# Designing a minibinder against a Planctomycetaceae prolyl isomerase

A tryptophan, flanked by tyrosine and valine, marks the binding site on this peptidyl-prolyl cis-trans isomerase from a Planctomycetaceae bacterium. The binder has 78 residues in three helices. Every structure and effect on binding described here is a computer prediction, and none is measured.

Target: MDADAPKEFSTTASGLQYRILRKSDQIKPTAAGIVVVHYRGRLSDGTVFVNSYEGGKPQQVALGKTIQGWQEGLQLIGRGGLIDLKIPPELAYGEAGFVDFSIPPNAVLRYRIELIDVR

Starting binder: MEEIKKEIEEFLEYIKENPAKSKQEQEFDMQWFGNIISNLAKKGKKTKSEEYYLLFKEFKKIVIEYLKKIRKKRKKRR

Structure prediction before any mutation:
């Protein structure tokens, strides 16, 4: 995390809230690209619903196959960057949520994502 | 319409052939599902096409039934 990382979230036109915790001048992903990430996801009550650091392995995913908040958010940083996201339900799982995955209706999701690689 | 139908077929084939082995893999499967559902809902609203709406309902039903099957399997193992 950069020593001068912002303490407050910025909001994009879509409503995505973000803080860039570690800047990078390296290549940024595109929506058609593949990213390799470490990340942690939290519900608004602080519950961690997923944490790739516990498995010790970065995770690879096609960016275009992620929720909209991820697609927009990861394009804000370059390879090696670290970003905090507050994703409103409209950019995630919406009013329906996903009870089987423990995501309640209208959930705002908190992610901290480390962009390990862009492929 | 053909692009999203092809993506639905690809997703359904993928989850059948590649059962999630971790919470991270499962969460990415759900992110992919959520993205497809969101796109179907947007296209259905924009076009007012009954075809998009019916595809949305059918796809959601198939995935929900699959997830229930996987959850039952996990509970039996405990």
């Amino acid at each position: 995390m950069d020593a001068d990382a912002p303490k407050e979230f910025s909001t994009t036109a879509s409503g995505l809230q973000y803080r860039i915790l570690r800047k990078s001048d390296q290549i940024k992903p595109t929506a058609a690209g593949i990213v390799v990430v470490h990340y942690r996801g939290r519900l608004s009550d602080g519950t961690v619903f997923v944490n790739s650091y516990e498995g010790g392995k970065p995770q690879q995913v096609a960016l275009g196959k992620t929720i909209q908040g991820w697609q927009e958010g990861l394009q804000l940083i370059g390879r090696g960057g670290l970003i905090d996201l507050k994703i409103p339900p409209e950019l995630a799982y919406g009013e329906a949520g996903f009870v089987d995955f423990s995501i309640p209706p209208n959930a705002v999701l908190r992610y901290r994502i480390e962009l390990i690689d862009v492929r | 319409m053909e692009e999203i139908k092809k993506e639905i077929e690809e997703f359904l084939e993928y989850i059948k052939e590649n059962p999630a082995k971790s919470k991270q893999e499962q969460e990415f499967d759900m992110q992919w599902f959520g993205n497809i559902i969101s796109n179907l809902a947007k296209k259905g609203k924009k076009t007012k096409s009954e075809e998009y709406y019916l595809l949305f309902k059918e796809f959601k039903k198939i995935v929900i039934e699959y997830l229930k099957k996987i959850r039952k399997k996990r509970k039996k193992r405990r």

Binder helix 2 lies across that tryptophan, Trp70, while helix 3 meets the target loop carrying Phe98 and Asp100. Each variant modifies, and is compared with, the incumbent, the best design so far. All replacements are in the binder.

1. What do Tyr14→Glu, Gln24→Tyr and Ser38→Gln do, when only Gln24 has steady contacts, with target Val50, Asn51, Ser52 and Gln59? Predicted affinity is higher, and all three carry forward. Tyr24 keeps those partners and adds a hydrogen bond to the target's Gly55 backbone, Gln38 bonds to its Glu90 backbone, and Glu14 makes no lasting contact. The longer reach at 24 and 38 probably helps, though their shares cannot be separated.

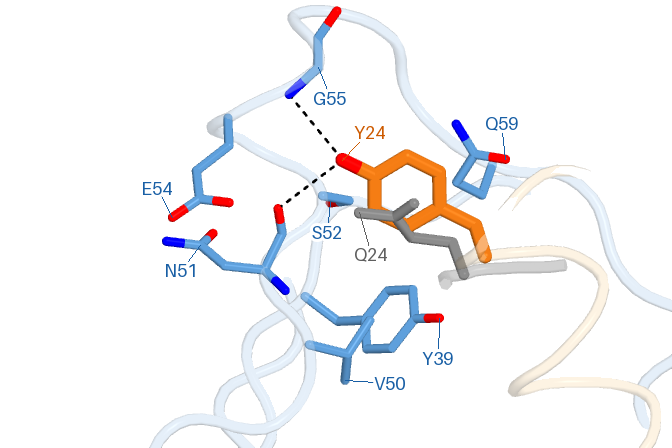
Gln24→Tyr beside target Val50, Asn51, Ser52, Gly55 and Gln59, with the old side chain gray, the new one orange and target residues blue. Here and below, any dashes link polar atoms that lie close in one sampled model; the text follows the consensus of the predictions, so the two can differ.

2. Binder Phe28 nestles among target Tyr39, Gln59, Val61 and Trp70, and Arg71 hydrogen-bonds to the target's Asp100 backbone. How does Phe28→Tyr with Arg71→Lys fare? Predicted affinity is far lower, and the binder cannot be placed reliably. A hydroxyl may suit that largely hydrophobic pocket poorly, or lysine may miss arginine's bond, but both are conjecture.

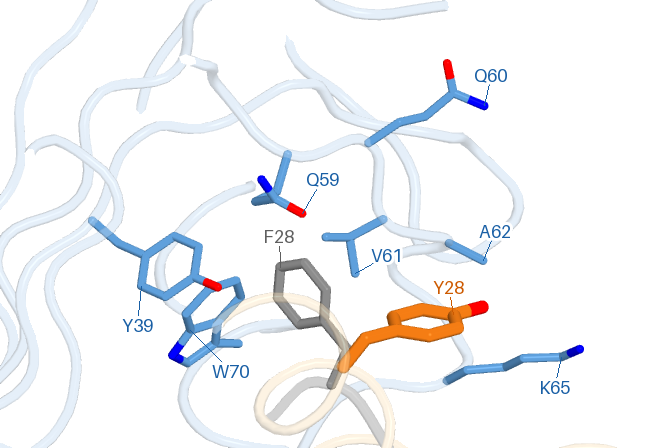
Phe28→Tyr near target Tyr39, Gln59, Val61 and Trp70.

3. What follows from Tyr24→Lys, Gln38→Ala and Lys68→His, which alter the ring beside target Val50, the bond to target Glu90 and a faint contact with target Asp100? The variant has lower predicted affinity. Lys24 retains only target Ser52 and Gln59, while Ala38 and His68 have no steady partner. The lost backbone hydrogen bonds at 24 and 38 are a plausible cause.

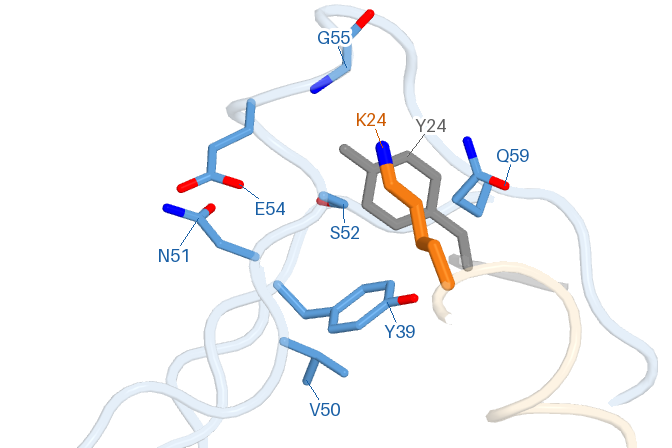
Tyr24→Lys near target Val50, Asn51, Ser52, Gly55 and Gln59.

4. On helix 3, Lys60 grazes target Ala96, and Ile64 grazes target Phe98 and Asp100. What comes of Lys60→Tyr with Ile64→Thr? Predicted affinity is higher, so both join the incumbent. Tyr60 rests on Ala96 and hydrogen-bonds to the target backbone at Ala96 and Gly97, while Thr64 settles against Phe98. Together they seem to seat the helix more closely on this loop.

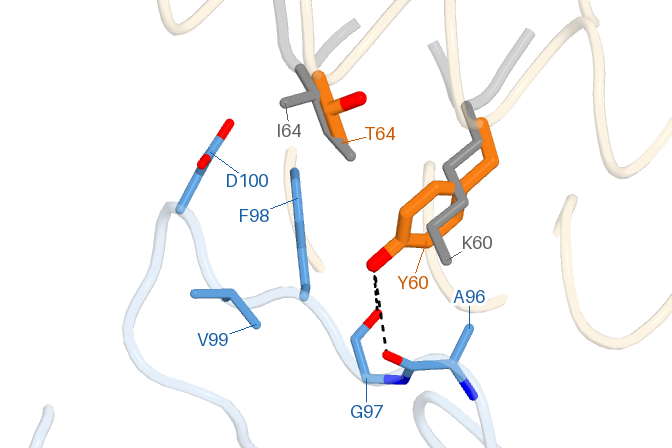
Lys60→Tyr and Ile64→Thr along the target loop from Ala96 to Asp100.

5. Binder Glu27 hydrogen-bonds to target Tyr39 and Tyr111, Phe28 occupies the pocket, and Tyr60 holds the loop. What happens with Glu27→Ala, Phe28→Tyr and Tyr60→Gln? The result is a far lower predicted affinity. Ala27 cannot make the tyrosine bonds, Tyr28 packs only against target Val61, and Gln60 merely brushes target Ala96. With all three sites weakened, no single replacement can be blamed.

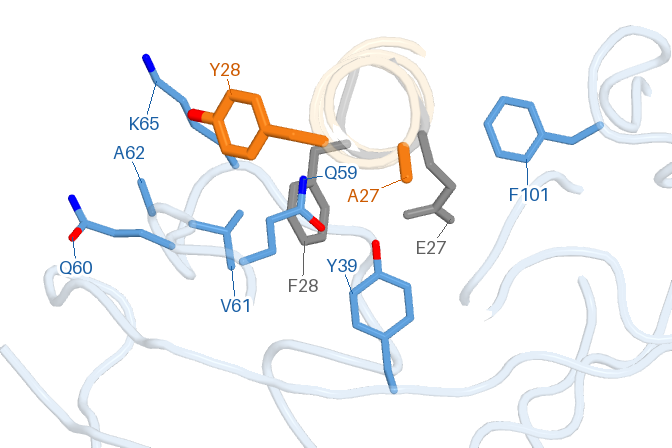
Phe28→Tyr and Glu27→Ala near target Tyr39, Gln59, Val61 and Phe101.

6. How does the binder respond to Phe28→Ala, at the pocket, and Ile37→His, where isoleucine leans on target Tyr93? Predicted affinity is much lower. His37 keeps that contact and adds a bond to the Tyr93 backbone, but Ala28 has no steady partner, and binder Glu27 loses its bond to target Tyr39. The vacated pocket is the likelier cause.

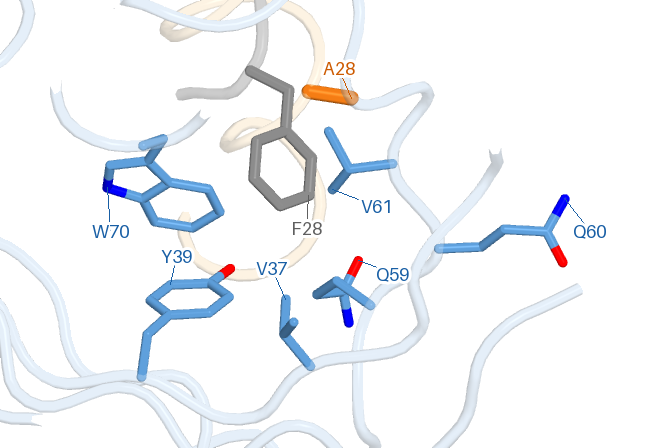
Phe28→Ala facing target Tyr39, Val61 and Trp70.

7. What if Glu27→Leu, Phe28→Gln and Gln38→Asn replace the partners of the target's tyrosine pair, pocket and Glu90 backbone? Predicted affinity is lower. Leu27 takes over the pocket contacts, Gln28 bonds to the backbone of target Ala62 and Lys65, and the shorter Asn38 only skims Glu90. Leucine may partly stand in for the ring, but it cannot supply glutamate's hydrogen bonds.

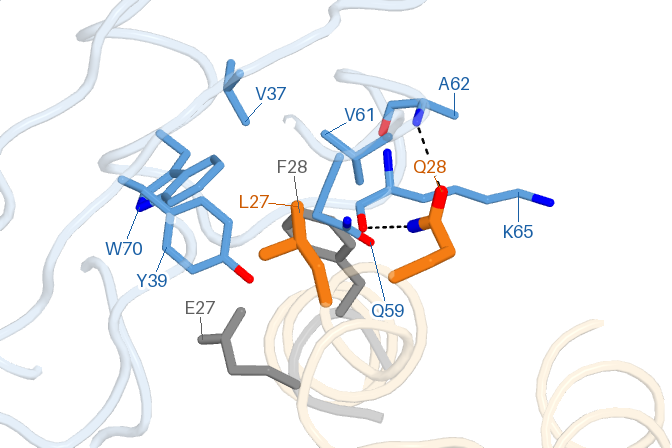
Glu27→Leu and Phe28→Gln among target Tyr39, Val61, Ala62, Lys65 and Trp70.

8. And Glu27→Asp with Phe28→Arg, which shortens the acid bonded to target Tyr39 and Tyr111 and charges the pocket residue? This pair gives lower predicted affinity. Asp27 still bonds to Tyr39 but no longer to Tyr111, and Arg28 finds no lasting contact. Aspartate appears too short to bridge both tyrosines, and a charge probably suits the pocket badly.

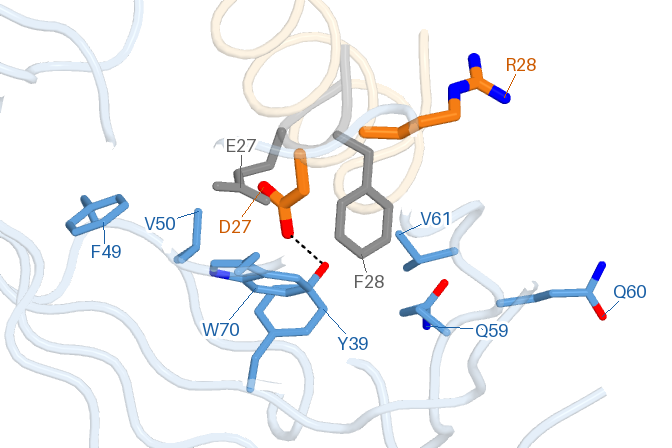
Glu27→Asp and Phe28→Arg near target Tyr39, Val50, Val61 and Trp70.

9. Binder Ile62 has no steady target contact, while Val63 touches target Phe98. What is the effect of Ile62→Thr with Val63→Ala? Predicted affinity is higher, and both are kept. Neither new residue holds the target, yet binder Met30 now reaches target Ile103, and binder Lys68 and Arg71 meet target Phe101. Smaller side chains may let the helices settle differently, though the direct contacts do not explain the gain.

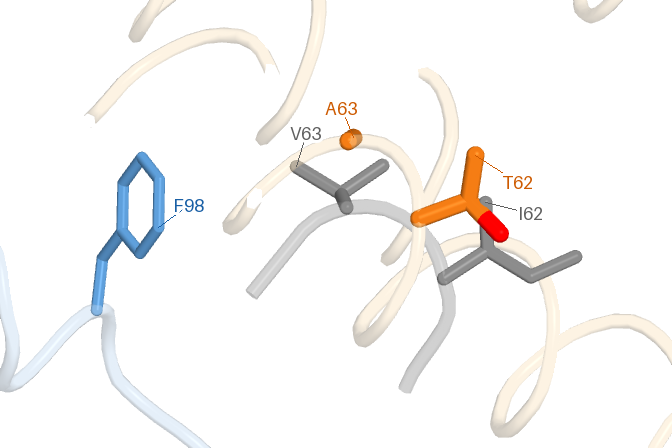
Val63→Ala and Ile62→Thr, with target Phe98.

10. How about Met30→Val and Lys75→Glu, given that Met30 lies against target Tyr93, Phe98, Phe101 and Ile103, and Lys75 has no steady partner? Predicted affinity is about the same, so the incumbent stays. Val30 loses Ile103 and a backbone bond to Tyr93 but still touches the aromatic rings, and Glu75 remains free. A smaller hydrophobic residue seems sufficient here.

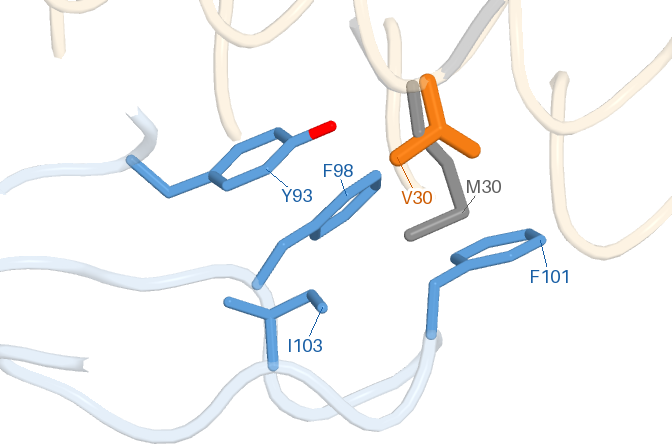
Met30→Val among target Tyr93, Phe98, Phe101 and Ile103.

11. Binder Gln26 and Arg71 both touch target Phe101, Arg71 also bonds to the target's Asp100 backbone, and Ile70 has no steady contact. What do Gln26→Leu, Ile70→Gln and Arg71→Lys bring? They leave predicted affinity far lower. None of the new residues holds the target, and binder Met30 parts from target Tyr93. The grip on the loop seems to fail, though which replacement is responsible is unclear.

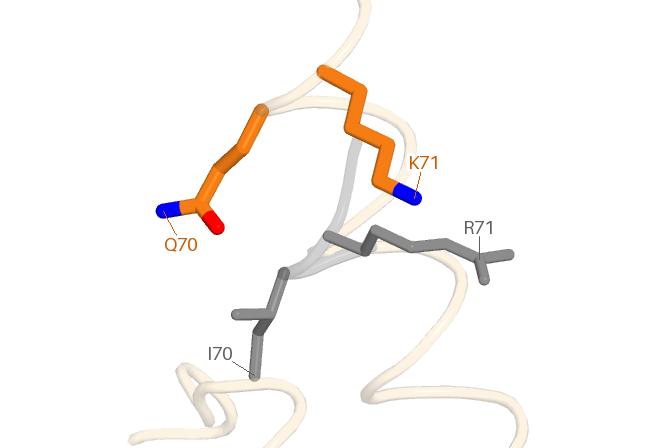
Arg71→Lys and Ile70→Gln, with the old binder laid onto the new pose and no target residue near enough to draw.

12. What results from Gln26→Met, beside target Phe101, and Tyr60→Glu, where tyrosine engages target Ala96 and Gly97? Predicted affinity is essentially unchanged, and neither is adopted. Met26 keeps the Phe101 contact, while Glu60 only grazes Ala96. Tyr60's contacts therefore look dispensable in this setting, unless methionine offsets their loss.

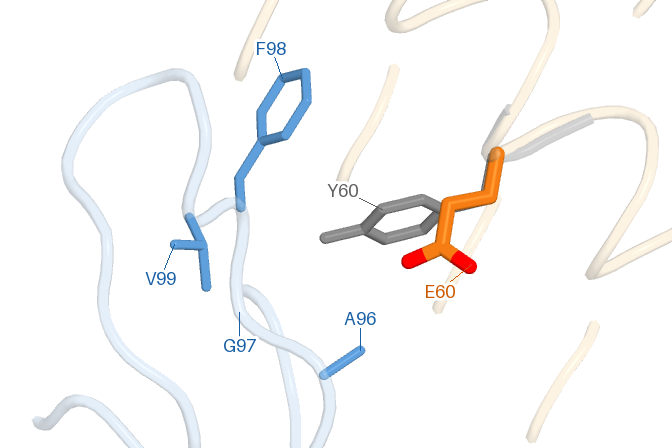
Tyr60→Glu near target Ala96, Gly97 and Phe98.

13. How does Phe28→Ala, in the Trp70 pocket, combine with Met30→Val, against the target's aromatic loop? Much lower affinity is predicted. Val30 still touches target Tyr93, Phe98 and Phe101, whereas Ala28 loses hold of the pocket. Since valine is tolerated in variant 10, the missing ring is the probable cause.

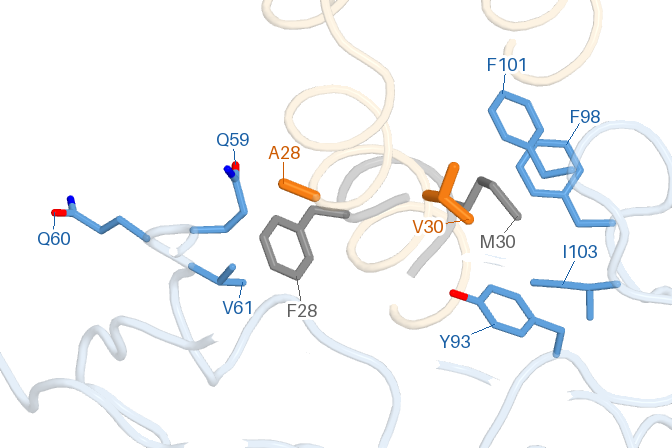
Met30→Val and Phe28→Ala with target Gln59, Val61, Tyr93, Phe98 and Phe101.

14. What about Gln26→Leu with Phe28→Ala, changing the residues that touch target Phe101 and fill the pocket? Predicted affinity is far lower, and no dependable binding arrangement emerges. New contacts cannot be read, but the result fits the other Ala28 variants. Leu26 may contribute too, as it also appears in variant 11.

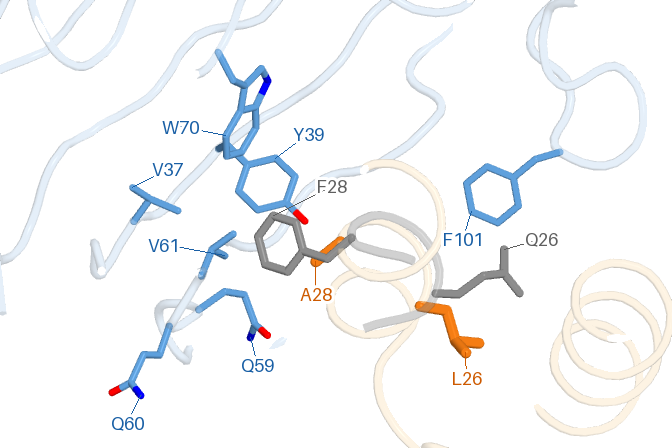
Phe28→Ala and Gln26→Leu near target Tyr39, Val61, Trp70 and Phe101.

15. Binder Gln26 touches target Phe101, and Leu67 lies against both Phe98 and Phe101. Where do Gln26→Met and Leu67→Val lead? They lead to far lower predicted affinity. Both keep their partners, but other binder contacts lapse, including Lys68 with target Phe101 and Phe56 with target Ala96. Met26 is tolerated in variant 12, so suspicion falls on valine, whose short, branched side chain may seat helix 3 poorly.

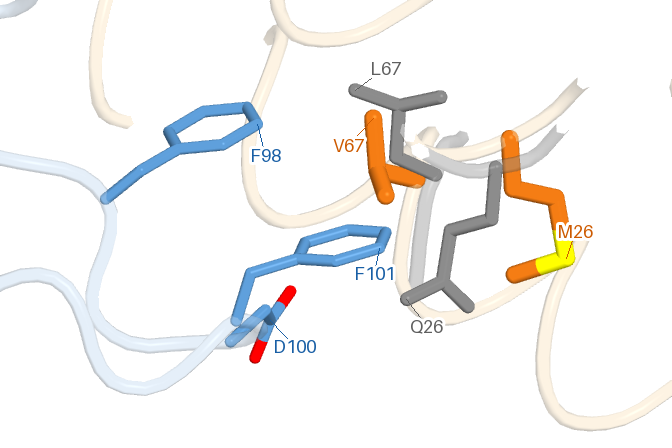
Leu67→Val and Gln26→Met beside target Phe98, Asp100 and Phe101.

16. What happens when Glu27→Ala, at the bridge between target Tyr39 and Tyr111, accompanies Met30→Val, at the aromatic loop? Predicted affinity is lower. Val30 keeps its aromatic neighbours, but Ala27 makes only glancing contact with target Tyr39 and Val50. Given variant 10, the loss of glutamate's hydrogen bonds is the likely reason.

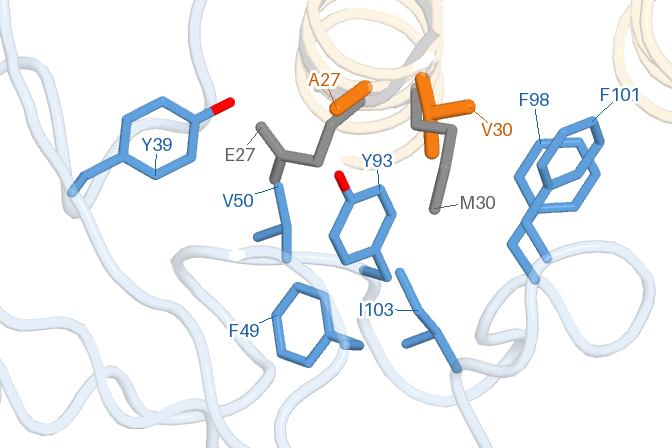
Met30→Val and Glu27→Ala with target Tyr39, Val50, Tyr93, Phe98 and Phe101.

The best design is variant 9, which carries Tyr14→Glu, Gln24→Tyr, Ser38→Gln, Lys60→Tyr, Ile62→Thr, Val63→Ala and Ile64→Thr. Its predicted affinity is far higher than the starting binder's, and its interface is modelled with confidence.

Final binder: MEEIKKEIEEFLEEIKENPAKSKYEQEFDMQWFGNIIQNLAKKGKKTKSEEYYLLFKEFYKTATEYLKKIRKKRKKRR

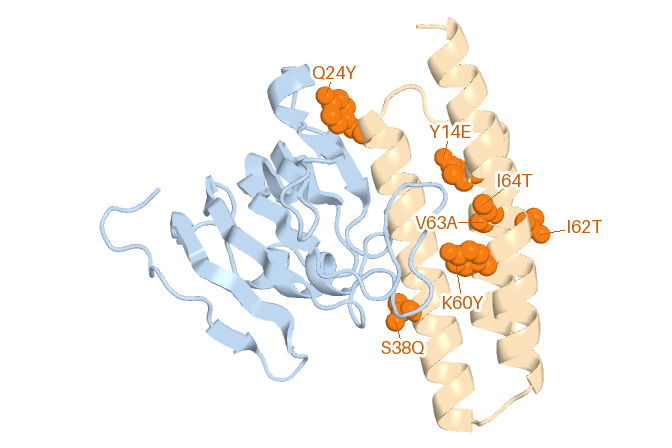
The final complex, with the target pale blue, the binder pale orange and side chains that differ from the start as orange spheres.

On helix 2, the predictions favor phenylalanine at binder position 28, in the pocket of target Tyr39, Val61 and Trp70, and glutamate at 27, long enough to bridge target Tyr39 and Tyr111. Tyr24 and Gln38, supported as a pair, reach backbone groups at the edges of the site. Binder Gln31 and Trp32 also grip the target from Lys65 to Trp70, but remain untested.

Against the target's Phe98 loop, the predictions favor a hydrophobic residue at binder position 30, leucine at 67, arginine at 71 and small side chains at 62 to 64. Position 60 appears more forgiving, and 26 accepts glutamine or methionine.

They disfavor a small, polar or charged residue at 28, even tyrosine, along with any shortening or removal of the acid at 27 and valine at 67. Leucine at 26 and lysine at 71 are also suspect. Every variant combines replacements, so each of these preferences is an inference.